Scientist: The target is an endonuclease domain-containing protein from Bifidobacterium, possibly just one domain of it.

Target sequence: MSDHHVREYDLANTGRARALRRDMTPWERKLWYRFLTGRTPRWRRQKPIGRYIVDFYCAKARLVVELDGGGHYTGGQRVRDEERTRVLEERGMMVVRFANNQVDRMFDAVCARIEQVVRERLAGI

Starting nanobody, numbered sequentially: QVKLEESGGGLVQAGRSLRLSCAASEHLFSLDVMGWFRQAPGKERESVAVIFIKDGFKSYADSVKGRFTISRDNAKKTLYLQMNSLKPEDTAVYYCAASTLRNPEPDSWGQGTQVTVSS

Colleague: However plausible they seem, all the structures and binding effects here are computed, not measured.

Scientist: The first mutant is D107->E in the binder's CDR3. D107 hydrogen-bonds to and rests against target N101, and forms a salt bridge with target R105. Is the edit predicted to harm or help the complex?

Colleague: It is predicted to help, and becomes the reference. E107 keeps the salt bridge and packs against both target residues, though its hydrogen bond goes, as does one from binder D32 to target Q102. The longer side chain may lie better along the target's arginine.

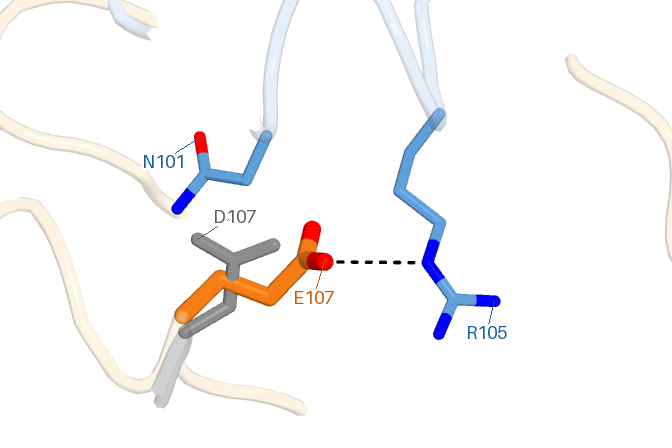
D107->E beside target N101 and R105, with the old side chain gray, the new one orange and target residues blue. These views use one predicted model apiece and draw its polar contacts as dashes; some don't hold up in repeat predictions, and the text doesn't count them.

Scientist: Next are K54->S in CDR2 and T100->L in CDR3. Neither old residue has a steady target contact. Which way does predicted binding move?

Colleague: Upward, so both edits join the reference. S54 only grazes target R113, and L100 makes no lasting contact. Elsewhere, binder D32 regains its bond to target Q102 and binder E105 bonds to the backbone of target G70, while binder S99 loses its hydrogen bonds. Removing a positive charge near R113 might help, but neither edit is tested alone.

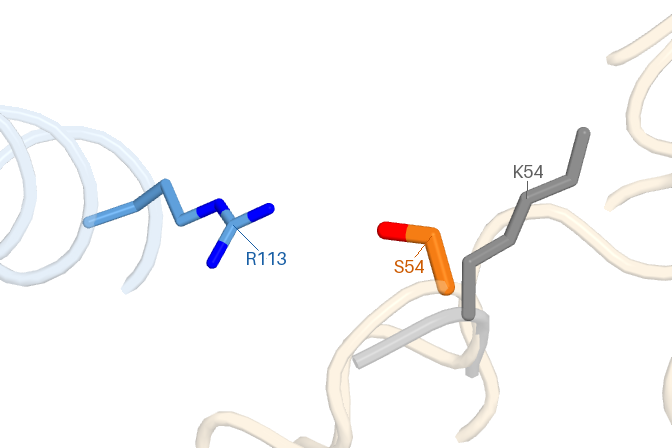
K54->S near target R113.

Scientist: Now F52->Q, R102->Y and N103->R. Binder F52 packs against target F98, A109 and R113, binder R102 lies near the like-charged target R78, and binder N103 brushes target Y73. Could you tell me whether these tend to improve or spoil binding?

Colleague: They are predicted to spoil it badly, so the reference stays. No reliable pose emerges. Putting a polar amide on a largely hydrophobic patch is a plausible cause, though the CDR3 edits could contribute.

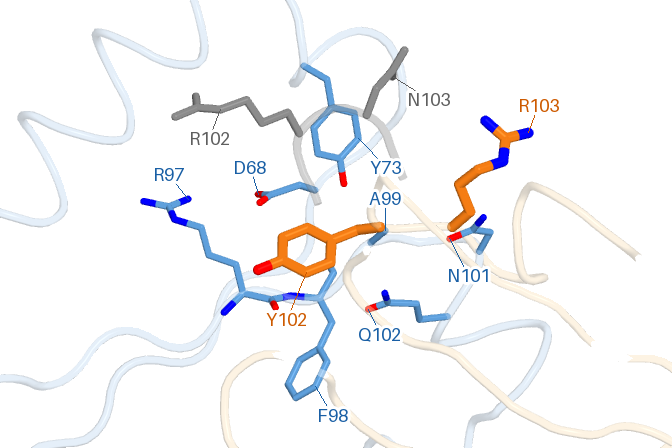
R102->Y and N103->R laid onto the reference pose, near target Y73, R97, F98 and A99.

Scientist: What about D32->G in CDR1 with E105->Y in CDR3? D32 hydrogen-bonds to target Q102, and E105 bonds to the backbone at target G70 and N101 while leaning on N101. Harmful or helpful?

Colleague: Very harmful in the prediction, and both are dropped. Neither new residue holds a steady contact, and binder R102 ends up near another positive charge, target R97. The lost hydrogen bonds probably matter, but I can't divide the blame.

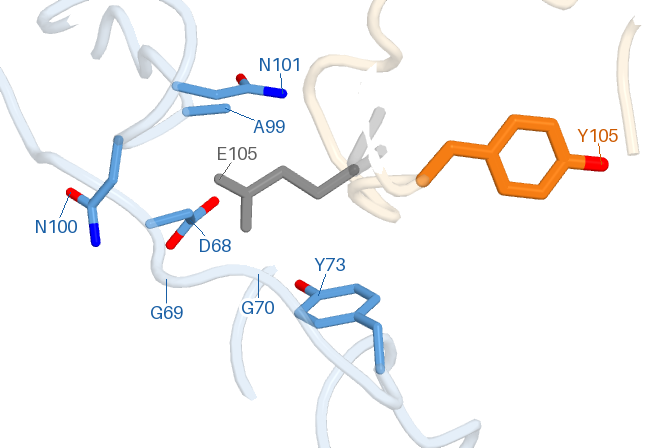
E105->Y near target G69, G70, N100 and N101.

Scientist: Take F57->P alone. This CDR2 phenylalanine lies against A112, R113 and Q116 on a target helix. Where does binding go?

Colleague: Sharply downward in the model, so F57 stays. The mutant has no dependable placement on the target. Proline cannot cover the surface that the aromatic ring does, and it may also distort the binder's backbone.

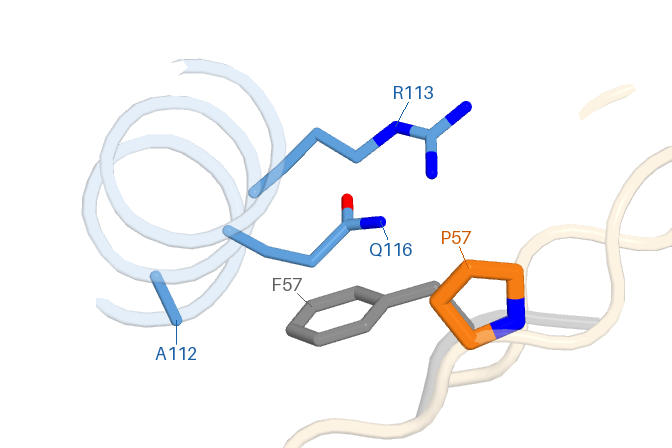
F57->P laid onto the reference pose, beside target A112, R113 and Q116.

Scientist: Then there is V33->L with D55->Y. V33, in CDR1, packs against target Q102 and M106, and D55, in CDR2, forms a salt bridge with target R113. Does the pair improve or spoil binding?

Colleague: It is expected to spoil it severely and is set aside. The docking is too uncertain to give contacts. Tyrosine gives up the charge that pairs with R113, and leucine may crowd the valine's space. Either could be responsible.

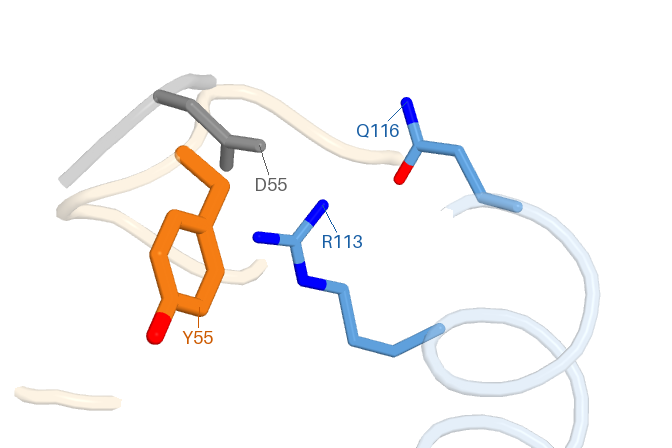
D55->Y near target R113 and Q116.

Scientist: Consider P106->T and E107->L in CDR3. P106 just skims target N101, while E107 now hydrogen-bonds to that residue, packs on target R105 and pairs with its charge. Do these harm or help?

Colleague: Neither; the prediction is roughly neutral, and the reference is unchanged. T106 still only skims N101, and L107 settles against target M106. Binder S54 gains a hydrogen bond to target R113, while binder E105 loses its bonds to the target backbone. The salt bridge seems replaceable, perhaps because new contacts compensate.

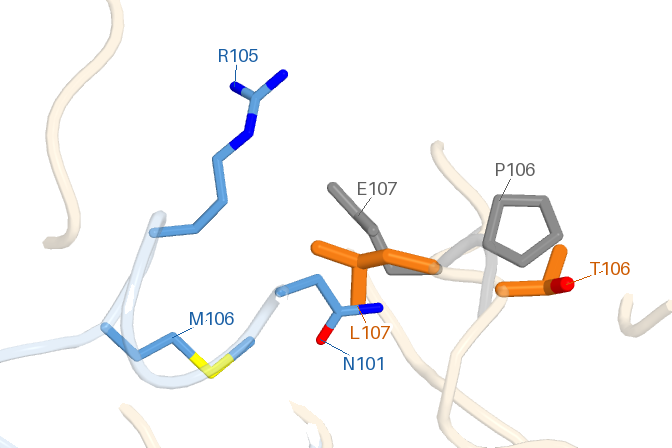
E107->L and P106->T near target N101, R105 and M106.

Scientist: Suppose V33->L comes with F57->L. The valine sits on target Q102 and M106, and the phenylalanine on target A112, R113 and Q116. Which direction does binding take?

Colleague: Steeply downward, by the prediction, and neither edit is kept. No convincing pose is found. Both positions stay hydrophobic, which suggests that shape matters at one or both.

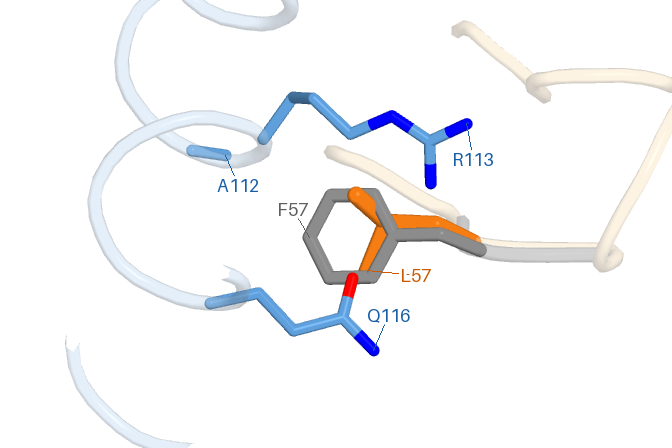
F57->L, from the paired mutant, beside target A112, R113 and Q116.

Scientist: And F57->L by itself, replacing the ring on that same target helix? Does it tend to improve or spoil binding?

Colleague: It greatly spoils predicted binding, so the reference keeps F57. Again the binder finds no trustworthy pose. With both leucine and proline failing, I infer that this surface needs a broad, flat ring. This edit could also explain the previous result, leaving V33->L unresolved.

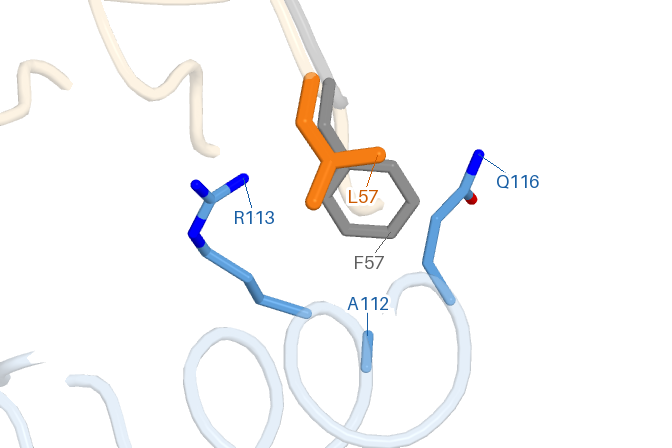
F57->L alone, beside target A112, R113 and Q116.

Scientist: Here are L100->S, P106->T and E107->V, all in CDR3. L100 has no steady contact, P106 grazes target N101, and E107 has its hydrogen bond to N101 and its packing and salt bridge with target R105. Harmful or helpful?

Colleague: Predicted to be helpful, and all three enter the reference. S100 brushes target A99, V107 packs against target N101 and R105, and the backbone of T106 hydrogen-bonds to N101, as does binder S99. The gain comes despite losing the salt bridge and the bond from binder D32, and despite binder R45 sitting near target R105. The loop may fit better around N101, but no single edit can take the credit.

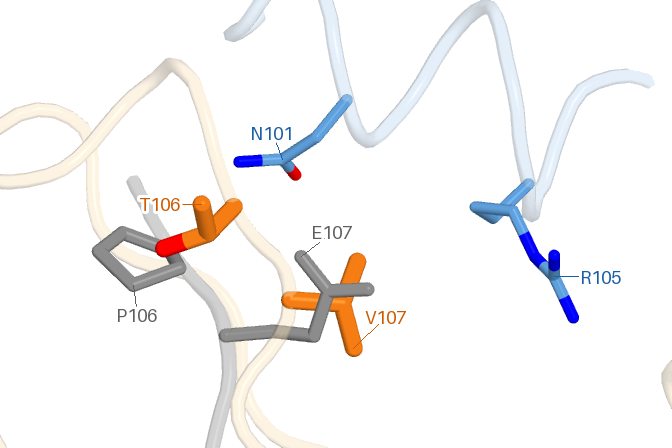
E107->V and P106->T beside target N101 and R105.

Scientist: Next, D55->E with S99->H. D55 pairs with target R113, and S99, in CDR3, hydrogen-bonds to target N101 and Q102 and nestles against the latter. How does binding move?

Colleague: Far downward in the prediction, so both are discarded. There is no credible pose to inspect. Histidine may be too bulky for the serine's place, or glutamate, despite keeping the charge, may be too long.

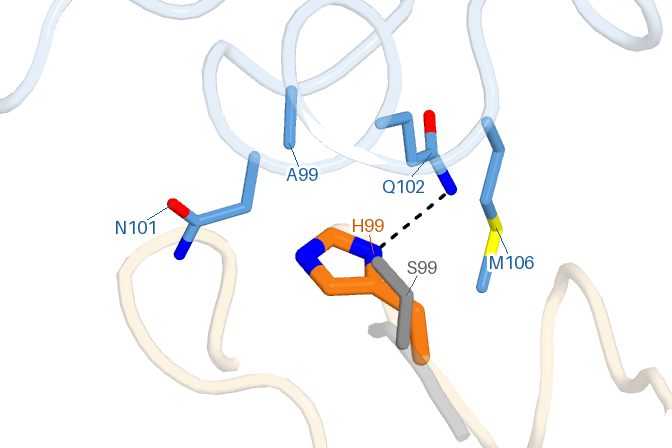
S99->H near target A99, N101, Q102 and M106.

Scientist: In CDR1, take D32->Q and V33->T. D32 now hardly touches target Q102, while V33 packs against it and target M106. Would you expect these to improve or spoil binding?

Colleague: The prediction is that they spoil it, so the reference stands. Q32 has no steady contact, and T33 only brushes the valine's partners. Binder L101 also loses target D68, and binder R102 loses target Y73. A hydroxyl may be unwelcome beside methionine, although the edit at 32 could matter too.

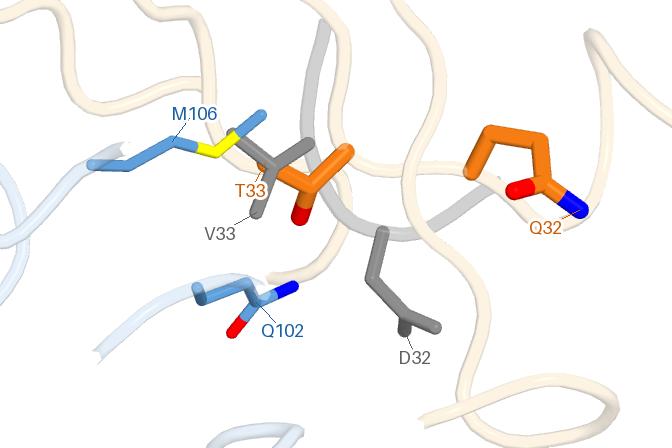
V33->T and D32->Q near target Q102 and M106.

Scientist: What of F52->M alone, where the binder's ring meets target F98, A109 and R113? Is it harmful or helpful?

Colleague: Strongly harmful, as modelled, and it is not retained. The complex has no well-defined pose. Methionine is hydrophobic but flexible, so the site probably needs the rigid aromatic face. That also fits the earlier mutant carrying glutamine here.

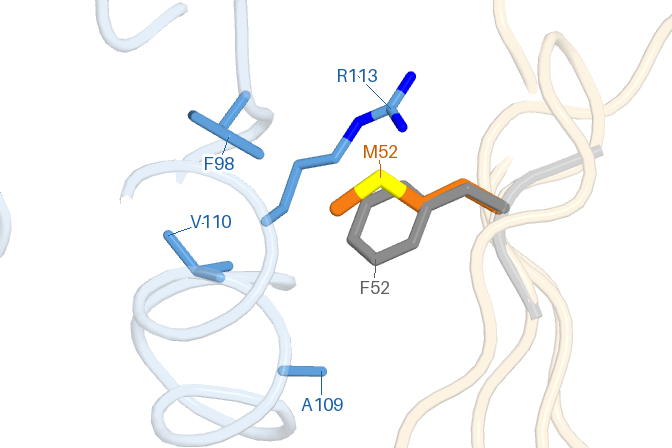
F52->M laid onto the reference pose, among target F98, A109, V110 and R113.

Scientist: Now F57->L with S99->Y. F57 covers target A112, R113 and Q116, and S99 bonds to target N101 and Q102. Which way does binding go?

Colleague: Predicted binding falls a long way, and the reference holds. No reliable arrangement appears. Tyrosine might crowd the serine's site, but F57->L is so damaging alone that we learn little about position 99.

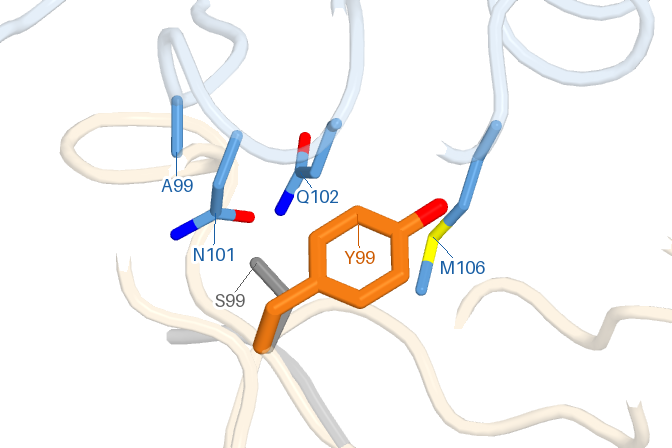
S99->Y laid onto the reference pose, near target A99, N101, Q102 and M106.

Scientist: Then D55->K and P104->G. D55 makes the salt bridge to target R113. P104, in CDR3, packs against target D68, G69, G70 and A99, and its backbone bonds to target N101. Do they improve or spoil binding?

Colleague: They are computed to spoil it considerably, so neither is adopted. K55 touches R113 but cannot form the salt bridge. G104 keeps a backbone bond to N101 but loses the proline's packing, and binder L101, N103 and E105 each lose a contact. Both charge reversal and a floppier loop are plausible causes.

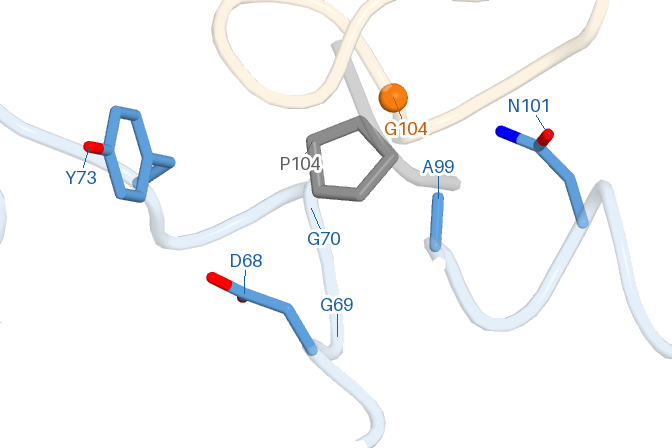
P104->G near target D68, G69, G70, A99 and N101.

Scientist: How about F52->Q, S54->G and S99->N? F52 rests on target F98, A109 and R113, S54 grazes R113, and S99 bonds to target N101 and Q102. Harmful or helpful?

Colleague: Very harmful by the prediction, and none is carried forward. The binder's placement is uncertain. Losing the ring at 52 could be enough, as the methionine mutant suggests, so the other edits cannot be judged.

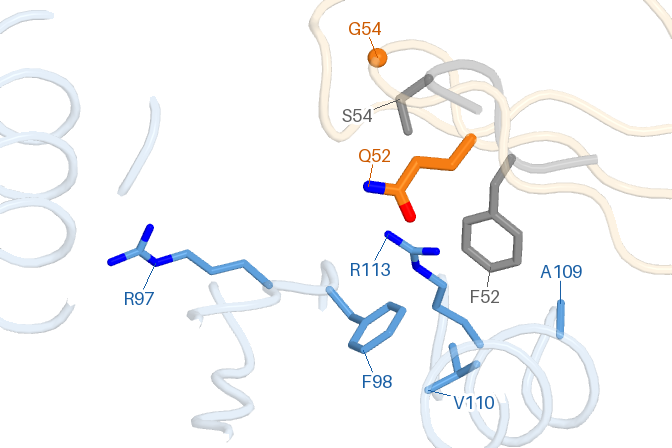
F52->Q and S54->G near target F98, A109, V110 and R113.

Scientist: Take V33->A with T106->A. V33 packs against target Q102 and M106, and T106 bonds to target N101 through its backbone. Where does binding move?

Colleague: Nowhere; it is predicted to stay about flat, and the reference remains. A33 still touches target M106, and A106 keeps the backbone bond, though binder R102 leaves target Y73. A small nonpolar residue seems sufficient at 33, and the bond at 106 apparently doesn't need threonine.

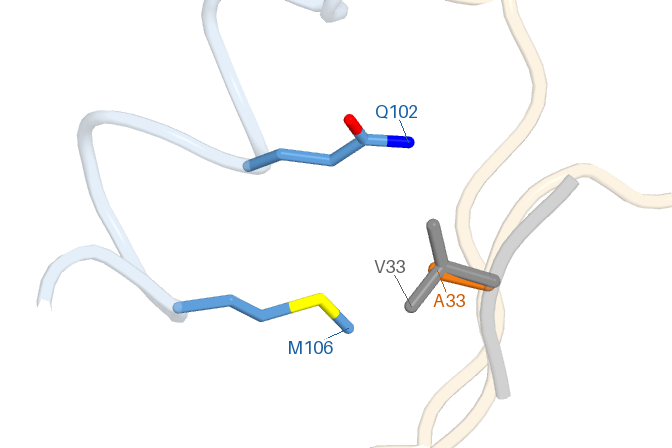
V33->A beside target Q102 and M106.

Scientist: Which design is best overall?

Colleague: The reference, which differs from the start by K54->S, T100->S, P106->T and D107->V. Its modelled interface is confident, and it is predicted to bind far better than the starting nanobody.

Final sequence: QVKLEESGGGLVQAGRSLRLSCAASEHLFSLDVMGWFRQAPGKERESVAVIFISDGFKSYADSVKGRFTISRDNAKKTLYLQMNSLKPEDTAVYYCAASSLRNPETVSWGQGTQVTVSS

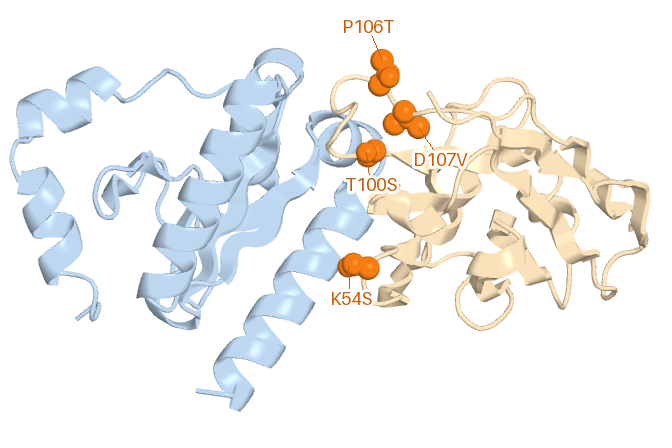
The whole final complex, with the target pale blue, the binder pale orange and side chains that differ from the start as orange spheres.

Scientist: So what does this target want from a binder?

Colleague: The predictions most clearly favor aromatic rings at binder 52 and 57, covering target F98 and the helix face from A109 to Q116. Even hydrophobic substitutes fare badly. With less certainty, since these positions change only alongside others, they favor aspartate at binder 55 opposite target R113, a small nonpolar residue at 33 against target M106, and serine at 99 beside target N101 and Q102.

In CDR3, they favor a loop that bonds to target N101 through its backbone, with binder P104 and E105 against the target's turn around G70. Binder L101 covers target R97 to A99, and framework F37 and W109 meet target R105, though no mutant tests those three. At binder 107, valine's packing can serve without a salt bridge. Above all, avoid removing either ring, and be wary of bulk at 99, polarity at 33, glycine at 104 and positive charge facing target R113.